Mutating a nanobody against a peptidylprolyl isomerase

The target was a peptidylprolyl isomerase from a protostome: MGVTIEELSPGDGRTFPKKGQLVVVHYTGTLDNGDVFDSSRDRGVPFKFHLGKGEVIKGWEEGIAKMSVGQRARLTCSPDYAYGNRGHPGVIPPKATLRFDVELLRLE

The starting binder was a 118-residue nanobody: QVQLVQSGGGLVQAGGSLRLSCAASVRSARLNVRGWYRQAPGKQRELVADITSRGRTNYADSGKGRFTISRDNAKNTVYLQMNRLKPEDTAVYYCHAPSLMRLGLEAWGQGTQVTVSS

Predicted structure:
Amino acid sequence: MGVTIEELSPGDGRTFPKKGQLVVVHYTGTLDNGDVFDSSRDRGVPFKFHLGKGEVIKGWEEGIAKMSVGQRARLTCSPDYAYGNRGHPGVIPPKATLRFDVELLRLE
Amino acid sequence: QVQLVQSGGGLVQAGGSLRLSCAASVRSARLNVRGWYRQAPGKQRELVADITSRGRTNYADSGKGRFTISRDNAKNTVYLQMNRLKPEDTAVYYCHAPSLMRLGLEAWGQGTQVTVSS
Repeated sequence: MGVTIEELSPGDGRTFPKKGQLVVVHYTGTLDNGDVFDSSRDRGVPFKFHLGKGEVIKGWEEGIAKMSVGQRARLTCSPDYAYGNRGHPGVIPPKATLRFDVELLRLE
Repeated sequence: QVQLVQSGGGLVQAGGSLRLSCAASVRSARLNVRGWYRQAPGKQRELVADITSRGRTNYADSGKGRFTISRDNAKNTVYLQMNRLKPEDTAVYYCHAPSLMRLGLEAWGQGTQVTVSS
């Protein structure tokens, strides 16, 4: 229920994203069956978003806010914290739990 | 302001081939170009093909076996190779970057006309 965070490697333990900051990550997103539906690592360009501005799914808003710079973690997002009952047609099935291997690269 | 730039297309005889390309500009590098739709006169826009960043493809029945979608992640560019074209393939073709990880951010290419003469 919600988002869970499983640390894969530690961050600095003190520099955490604040509301309004530009957060810079690499991620790989997978469905329950292991299929990768999206990855910034495959594109070779980090992904950026402003925390707390509704730019990303709720699981990212809450989960990445708890990561420190340099941390790599697996976020498991329940449907309510992802794309919900509708999903995203053609990409995310309805009621999908999503897993993200996220590395918090820096804040800008 | 155009965030996806298409090239290719044009007039070709039935049985011929065309290759479409779609690139995101540097400013739009965060866009994940996903695939191609087409719209013939008087018809609704329909999916042609899409491709994930890892290369998994999906094809509409109308082009299956004749069309191949591919991508170059380094150039953030998606291609549609269309072989054995039929007059029924005549349409405006649009590339698409859906609103996925960045919510509320969707982009379409400007459209390119493909005309297949009999």

The site centred on an aromatic pocket lined by the target's Tyr27, Phe47, Trp60 and Phe100, with acidic residues and a loop from His88 to Ile92 around it. The nanobody's CDR3 loop reached into the pocket, while CDR1 and CDR2 met the rim.

All structures and binding effects here are model predictions, and experiments might show otherwise. Each design was compared with the best so far, the template. Numbering is sequential along each chain, not by an antibody scheme. Mutated residues belong to the nanobody, and their contact partners to the target.

The first design put leucine in place of Arg54, which lay against Val36 and formed a salt bridge with Asp42, and tyrosine in place of Met101, which sat in the pocket. The predicted outcome for binding was a steep decline. No reliable pose emerged. The lost charge pair or a rigid ring crowding the pocket could be responsible.

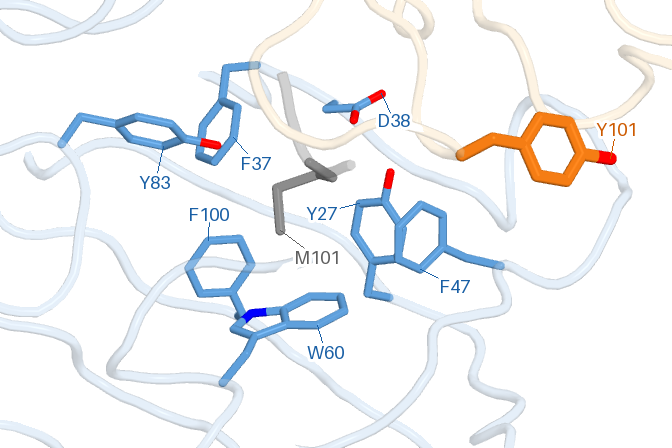
Tyrosine (orange) in place of Met101 (gray), overlaid on the template's pose among target residues (blue) including Tyr27, Phe47 and Trp60. Throughout, dashed lines are the polar contacts of just the one model drawn; the text follows the consensus of the predictions, so the two can differ.

Next came methionine in place of Ser99, lysine in place of Leu100 and methionine in place of Leu103. Ser99's backbone hydrogen-bonded to His88, Leu100 nestled among Phe37, Tyr83, Val91 and their neighbours, and Leu103 lay along Glu55, Val56 and Ile57. Under this variant, interaction was predicted to be strongly disfavoured. The binder could not be placed with confidence. Burying lysine's charge in greasy surroundings is one plausible cause.

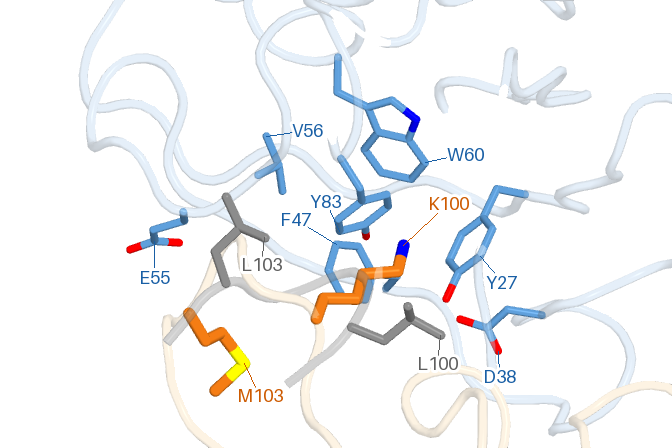
Lysine in place of Leu100 and methionine in place of Leu103, overlaid on the template's pose near the target's Val56 and Tyr83.

Methionine then went in place of Arg34, which hydrogen-bonded to Phe37's backbone and touched Val91. This was expected to weaken binding greatly. The complex had no dependable pose. Methionine cannot donate that hydrogen bond, which may have mattered in this template.

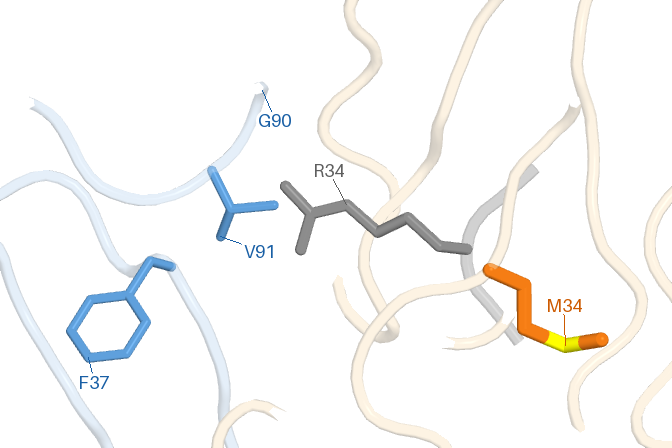
Methionine in place of Arg34, beside the target's Phe37, Gly90 and Val91.

Another design had serine in place of Pro98, which grazed His88, and lysine in place of Arg102, which rested on Phe47 and paired with Glu55. The predicted outcome was an improvement, and this became the template. Ser98 hydrogen-bonded to His88, a possible source of the gain, while Lys102 preserved arginine's contacts. Elsewhere, the binder's Ala29, Thr52 and Asn58 engaged the target, while Ser53 lost a hydrogen bond and Arg34 lost both its contacts, so those were evidently dispensable here.

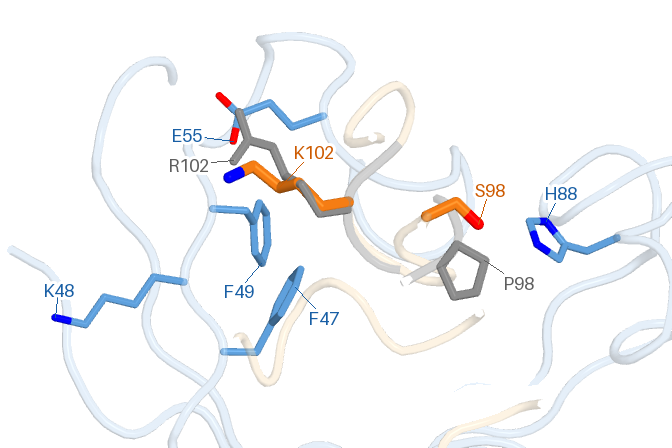
Serine in place of Pro98 and lysine in place of Arg102, with the target's His88, Phe47 and Glu55.

Aspartate was tried in place of Ser28, which had no lasting contact with the target. Under this variant, interaction was predicted to be favoured, and the mutation was carried forward. Asp28 made no stable contact either, so the interface does not explain the gain.

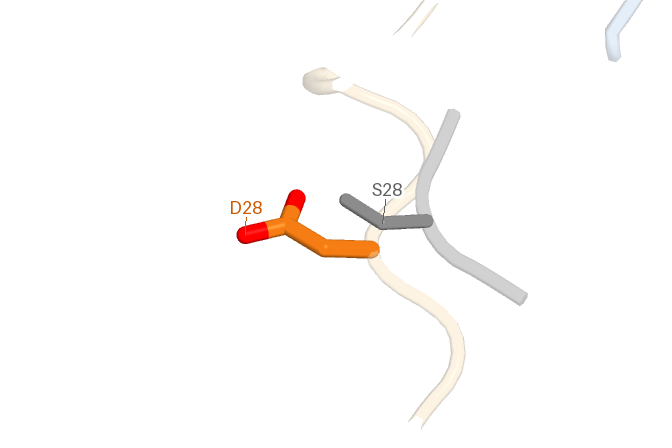
Aspartate in place of Ser28, with no target residue near enough to draw.

The next design used leucine in place of Val33, which touched His88 and Val91, and arginine in place of the pocket residue Met101. The pair was expected to weaken binding sharply. No credible pose was found. An aromatic pocket probably offers poor compensation for a buried charge, though the larger leucine may also have interfered.

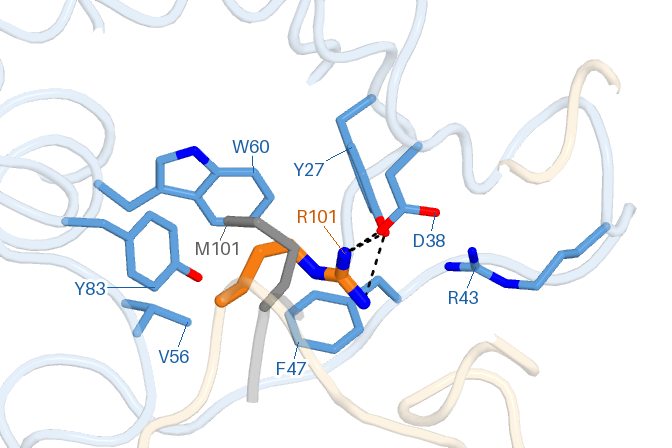
Arginine in place of Met101, among the target's Tyr27, Phe47 and Trp60.

Asparagine in place of Ser53 came with alanine in place of both Ser99 and Leu100. The serines only brushed Arg43 and His88, respectively, while Leu100 pressed against Asp38, His88 and Val91. The predicted outcome was a decline. Ala100 kept leucine's backbone hydrogen bond to Tyr83 but no longer reached His88 or Val91, and the binder's Asn32 lost its bond to Asp38. Alanine may have left too much space unfilled.

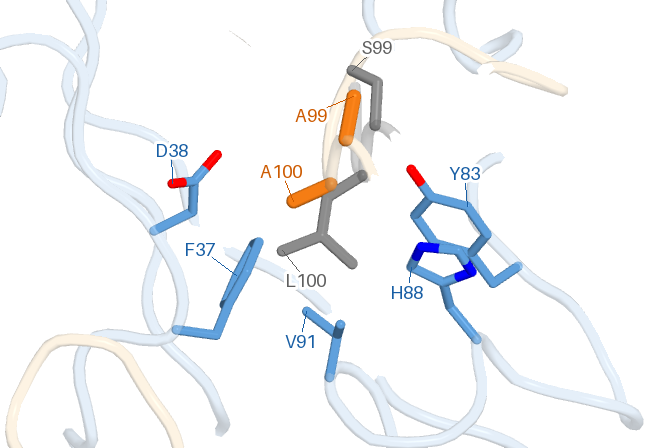
Alanine in place of Ser99 and Leu100, near the target's Tyr83, His88 and Val91.

Aspartate in place of Asn32, which hydrogen-bonded to Asp38, was combined with valine in place of Ser53, at the edge of Arg43, and phenylalanine in place of Leu100, by His88 and Val91. Interaction was predicted to be strongly disfavoured. Phe100 on the binder kept leucine's contacts and added Phe37, while Val53 had no steady partner. Asp32 formed a salt bridge with Arg43 but sat close to Asp38, and that repulsion may have outweighed the additions.

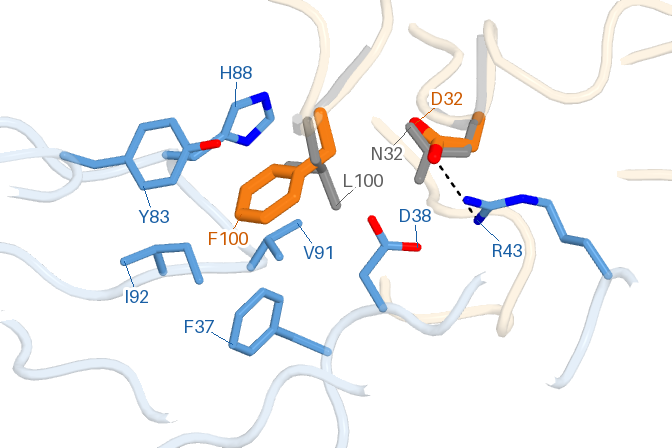
Aspartate in place of Asn32 and phenylalanine in place of Leu100, near the target's Asp38, Arg43 and Val91.

Isoleucine in place of Leu100, against His88 and Val91, was paired with alanine in place of Leu103, against Glu55, Val56 and Ile57. This was expected to weaken binding greatly. The pose became uncertain. Reshaping one hydrophobic side chain while trimming another may have loosened CDR3's fit.

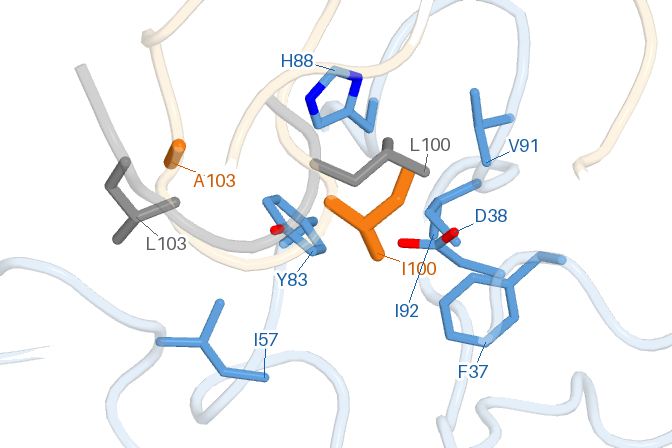
Isoleucine in place of Leu100 and alanine in place of Leu103, with the target's Val91 and Ile57.

A further design put lysine in place of Asn32, tryptophan in place of Arg54 and lysine in place of Leu103. The originals had engaged Asp38, Asp42 and the Glu55 to Ile57 stretch, respectively. The predicted outcome was a steep decline. No trustworthy pose remained. Losing the salt bridge to Asp42 or putting a charge against Val56 and Ile57 could each have hurt.

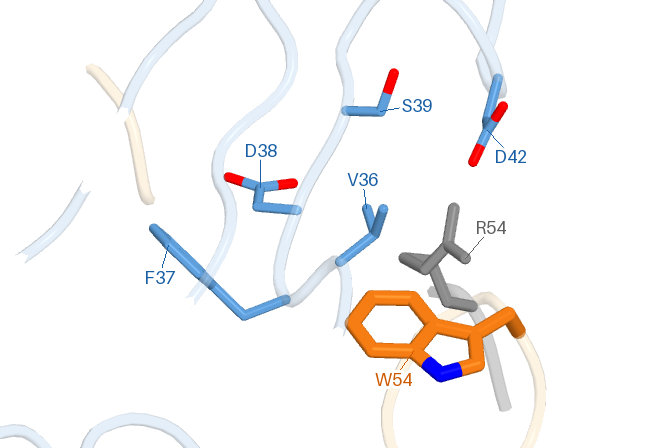
Tryptophan in place of Arg54, overlaid on the template's pose near the target's Val36, Asp38 and Asp42.

Proline was then tested in place of Leu100, whose backbone hydrogen-bonded to Tyr83. Under this variant, interaction was predicted to be heavily disfavoured. The binder found no convincing position. Proline lacks a backbone NH and restricts loop geometry, so it probably disturbed that bond along with leucine's packing.

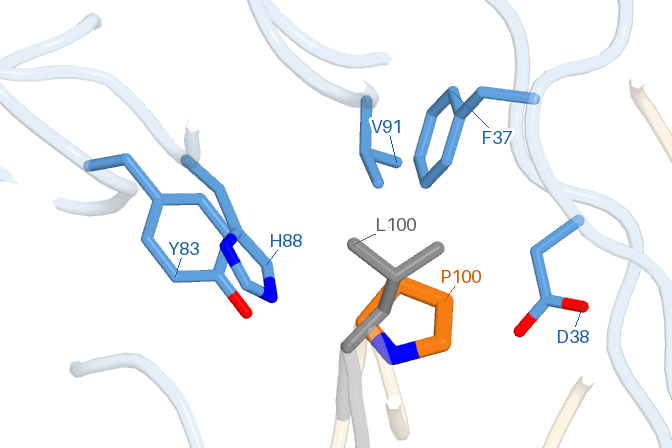
Proline in place of Leu100, near the target's Tyr83, His88 and Val91.

Next were arginine in place of Asn32, the partner of Asp38, glycine in place of Asn58, which touched Gly90, and tyrosine in place of Leu103, beside Val56 and Ile57. Together they were expected to weaken binding sharply. The pose was unreliable. Arginine or tyrosine may have been too bulky for its spot.

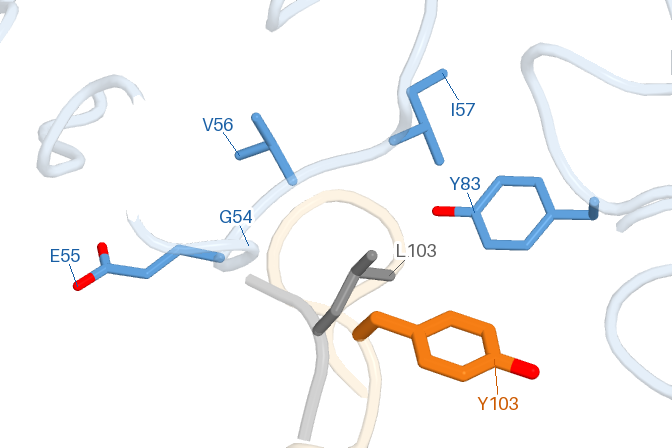
Tyrosine in place of Leu103, alongside the target's Glu55, Val56 and Ile57.

In CDR2, glutamine went in place of Asp50, serine in place of Thr52 and glycine in place of Asn58. Asp50 and Asn58 had touched Gly90, and Thr52 had touched Val91. The predicted outcome was an improvement, giving a new template. Gln50 hydrogen-bonded to Pro89's backbone and joined Ser52 against Val91, while Gly58 only skimmed that loop. The binder's Arg54 and Arg56 gained hydrogen bonds to the backbones of Val36 and Val91. Glutamine's longer reach and smaller neighbours may together have seated CDR2 better.

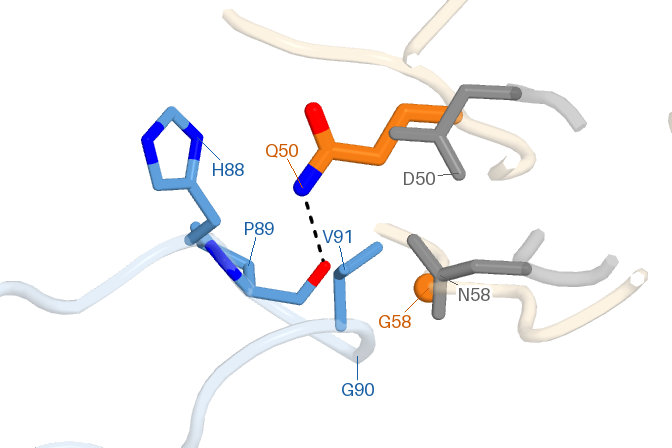
Glutamine in place of Asp50 and glycine in place of Asn58, by the target's Pro89, Gly90 and Val91.

Aspartate returned in place of Gln50, with asparagine in place of Ser52 and tyrosine in place of Lys102. The originals had met Pro89, Val91 and Glu55, respectively. Interaction was predicted to be strongly disfavoured. Tyr102 lay on Phe47 and hydrogen-bonded to Lys48's backbone, but the Glu55 salt bridge vanished, as did the bonds to the Pro89 and Val91 backbones. These polar losses probably outweighed the new contacts.

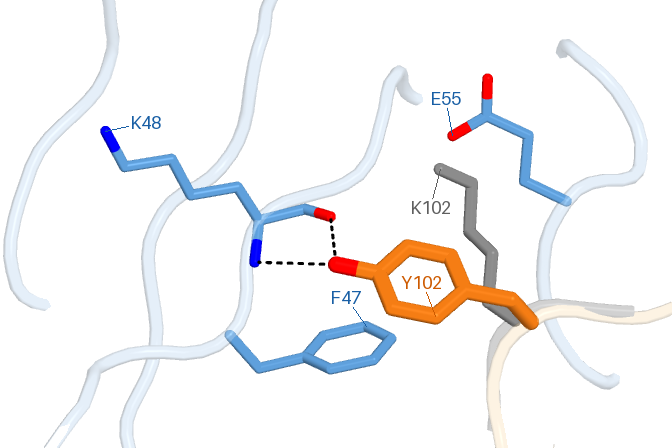
Tyrosine in place of Lys102, with the target's Phe47, Lys48 and Glu55.

Another design placed leucine in place of Met101 in the pocket, asparagine in place of Lys102 at Glu55, and lysine in place of Leu103 at Val56 and Ile57. This was expected to weaken binding greatly. Leu101 kept the pocket contacts and added Ile57, but Asn102 lost the salt bridge and Lys103 lost touch with Ile57. The latter two seem the likelier causes.

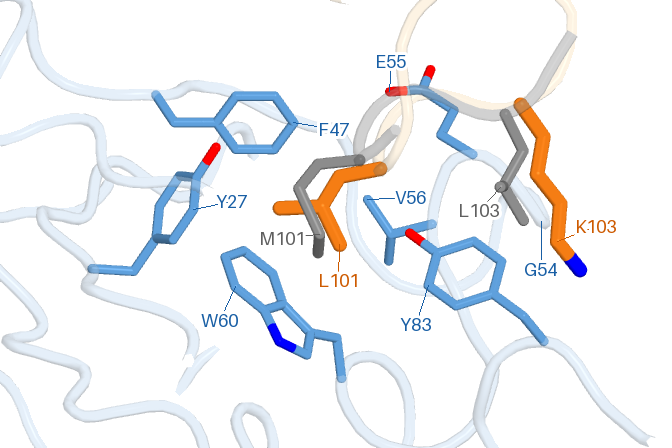
Leucine in place of Met101 and lysine in place of Leu103, near the target's Trp60, Glu55 and Val56.

Isoleucine was also tried alone in place of Leu100, which touched His88 and Val91. The predicted outcome was a decline. Ile100 kept the Tyr83 bond and Val91 contact but traded His88 for Phe37 and Asp38, and the binder's Ser52 slipped off Val91. Branching nearer the backbone apparently fitted less well.

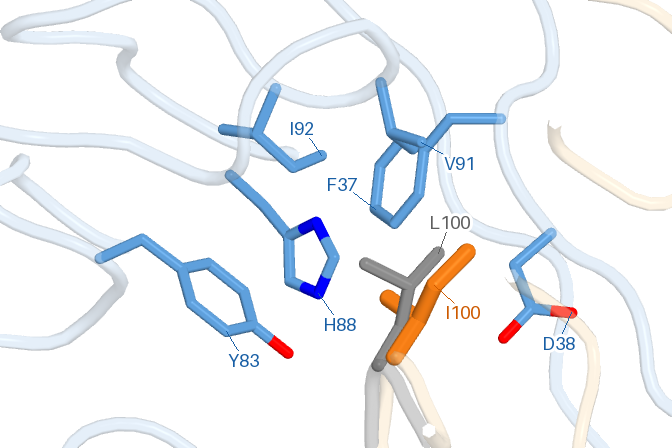
Isoleucine in place of Leu100, among the target's Phe37, Asp38, His88 and Val91.

The best design carried Asp28, Gln50, Ser52, Gly58, Ser98 and Lys102. It had a confidently modelled interface and was predicted to bind far better than the start: QVQLVQSGGGLVQAGGSLRLSCAASVRDARLNVRGWYRQAPGKQRELVAQISSRGRTGYADSGKGRFTISRDNAKNTVYLQMNRLKPEDTAVYYCHASSLMKLGLEAWGQGTQVTVSS

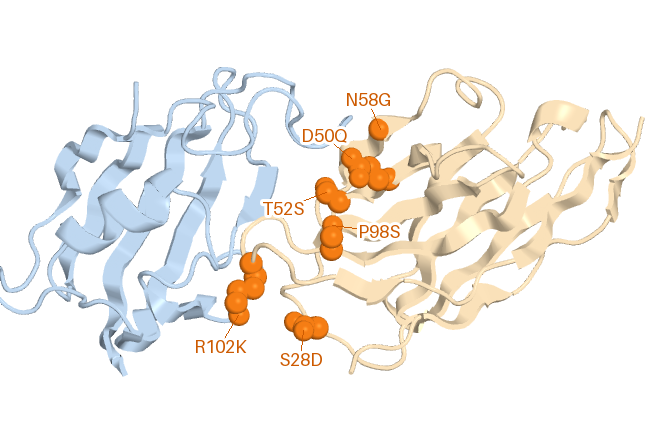
The final complex, with the target pale blue, the binder pale orange and the mutated side chains as orange spheres.

For this target, the predictions favour a hydrophobic CDR3 tip: leucine at 100 against His88 and Val91, methionine at 101 in the aromatic pocket, and leucine at 103 along Val56 and Ile57, with backbone hydrogen bonds to Tyr83 and Glu55. Around it, they favour positive side chains at binder positions 54, 56 and 102, facing Asp42, Asp35 and Glu55. Neutral amides suit positions 32 and 50, reaching Asp38 and the Pro89 backbone, with small residues at 52 and 58.

They argue against proline or isoleucine at 100. Less firmly, since these mutations came in groups, they discourage charges in place of the hydrophobic tip, a charge at 32, and giving up the salt bridges at 54 and 102.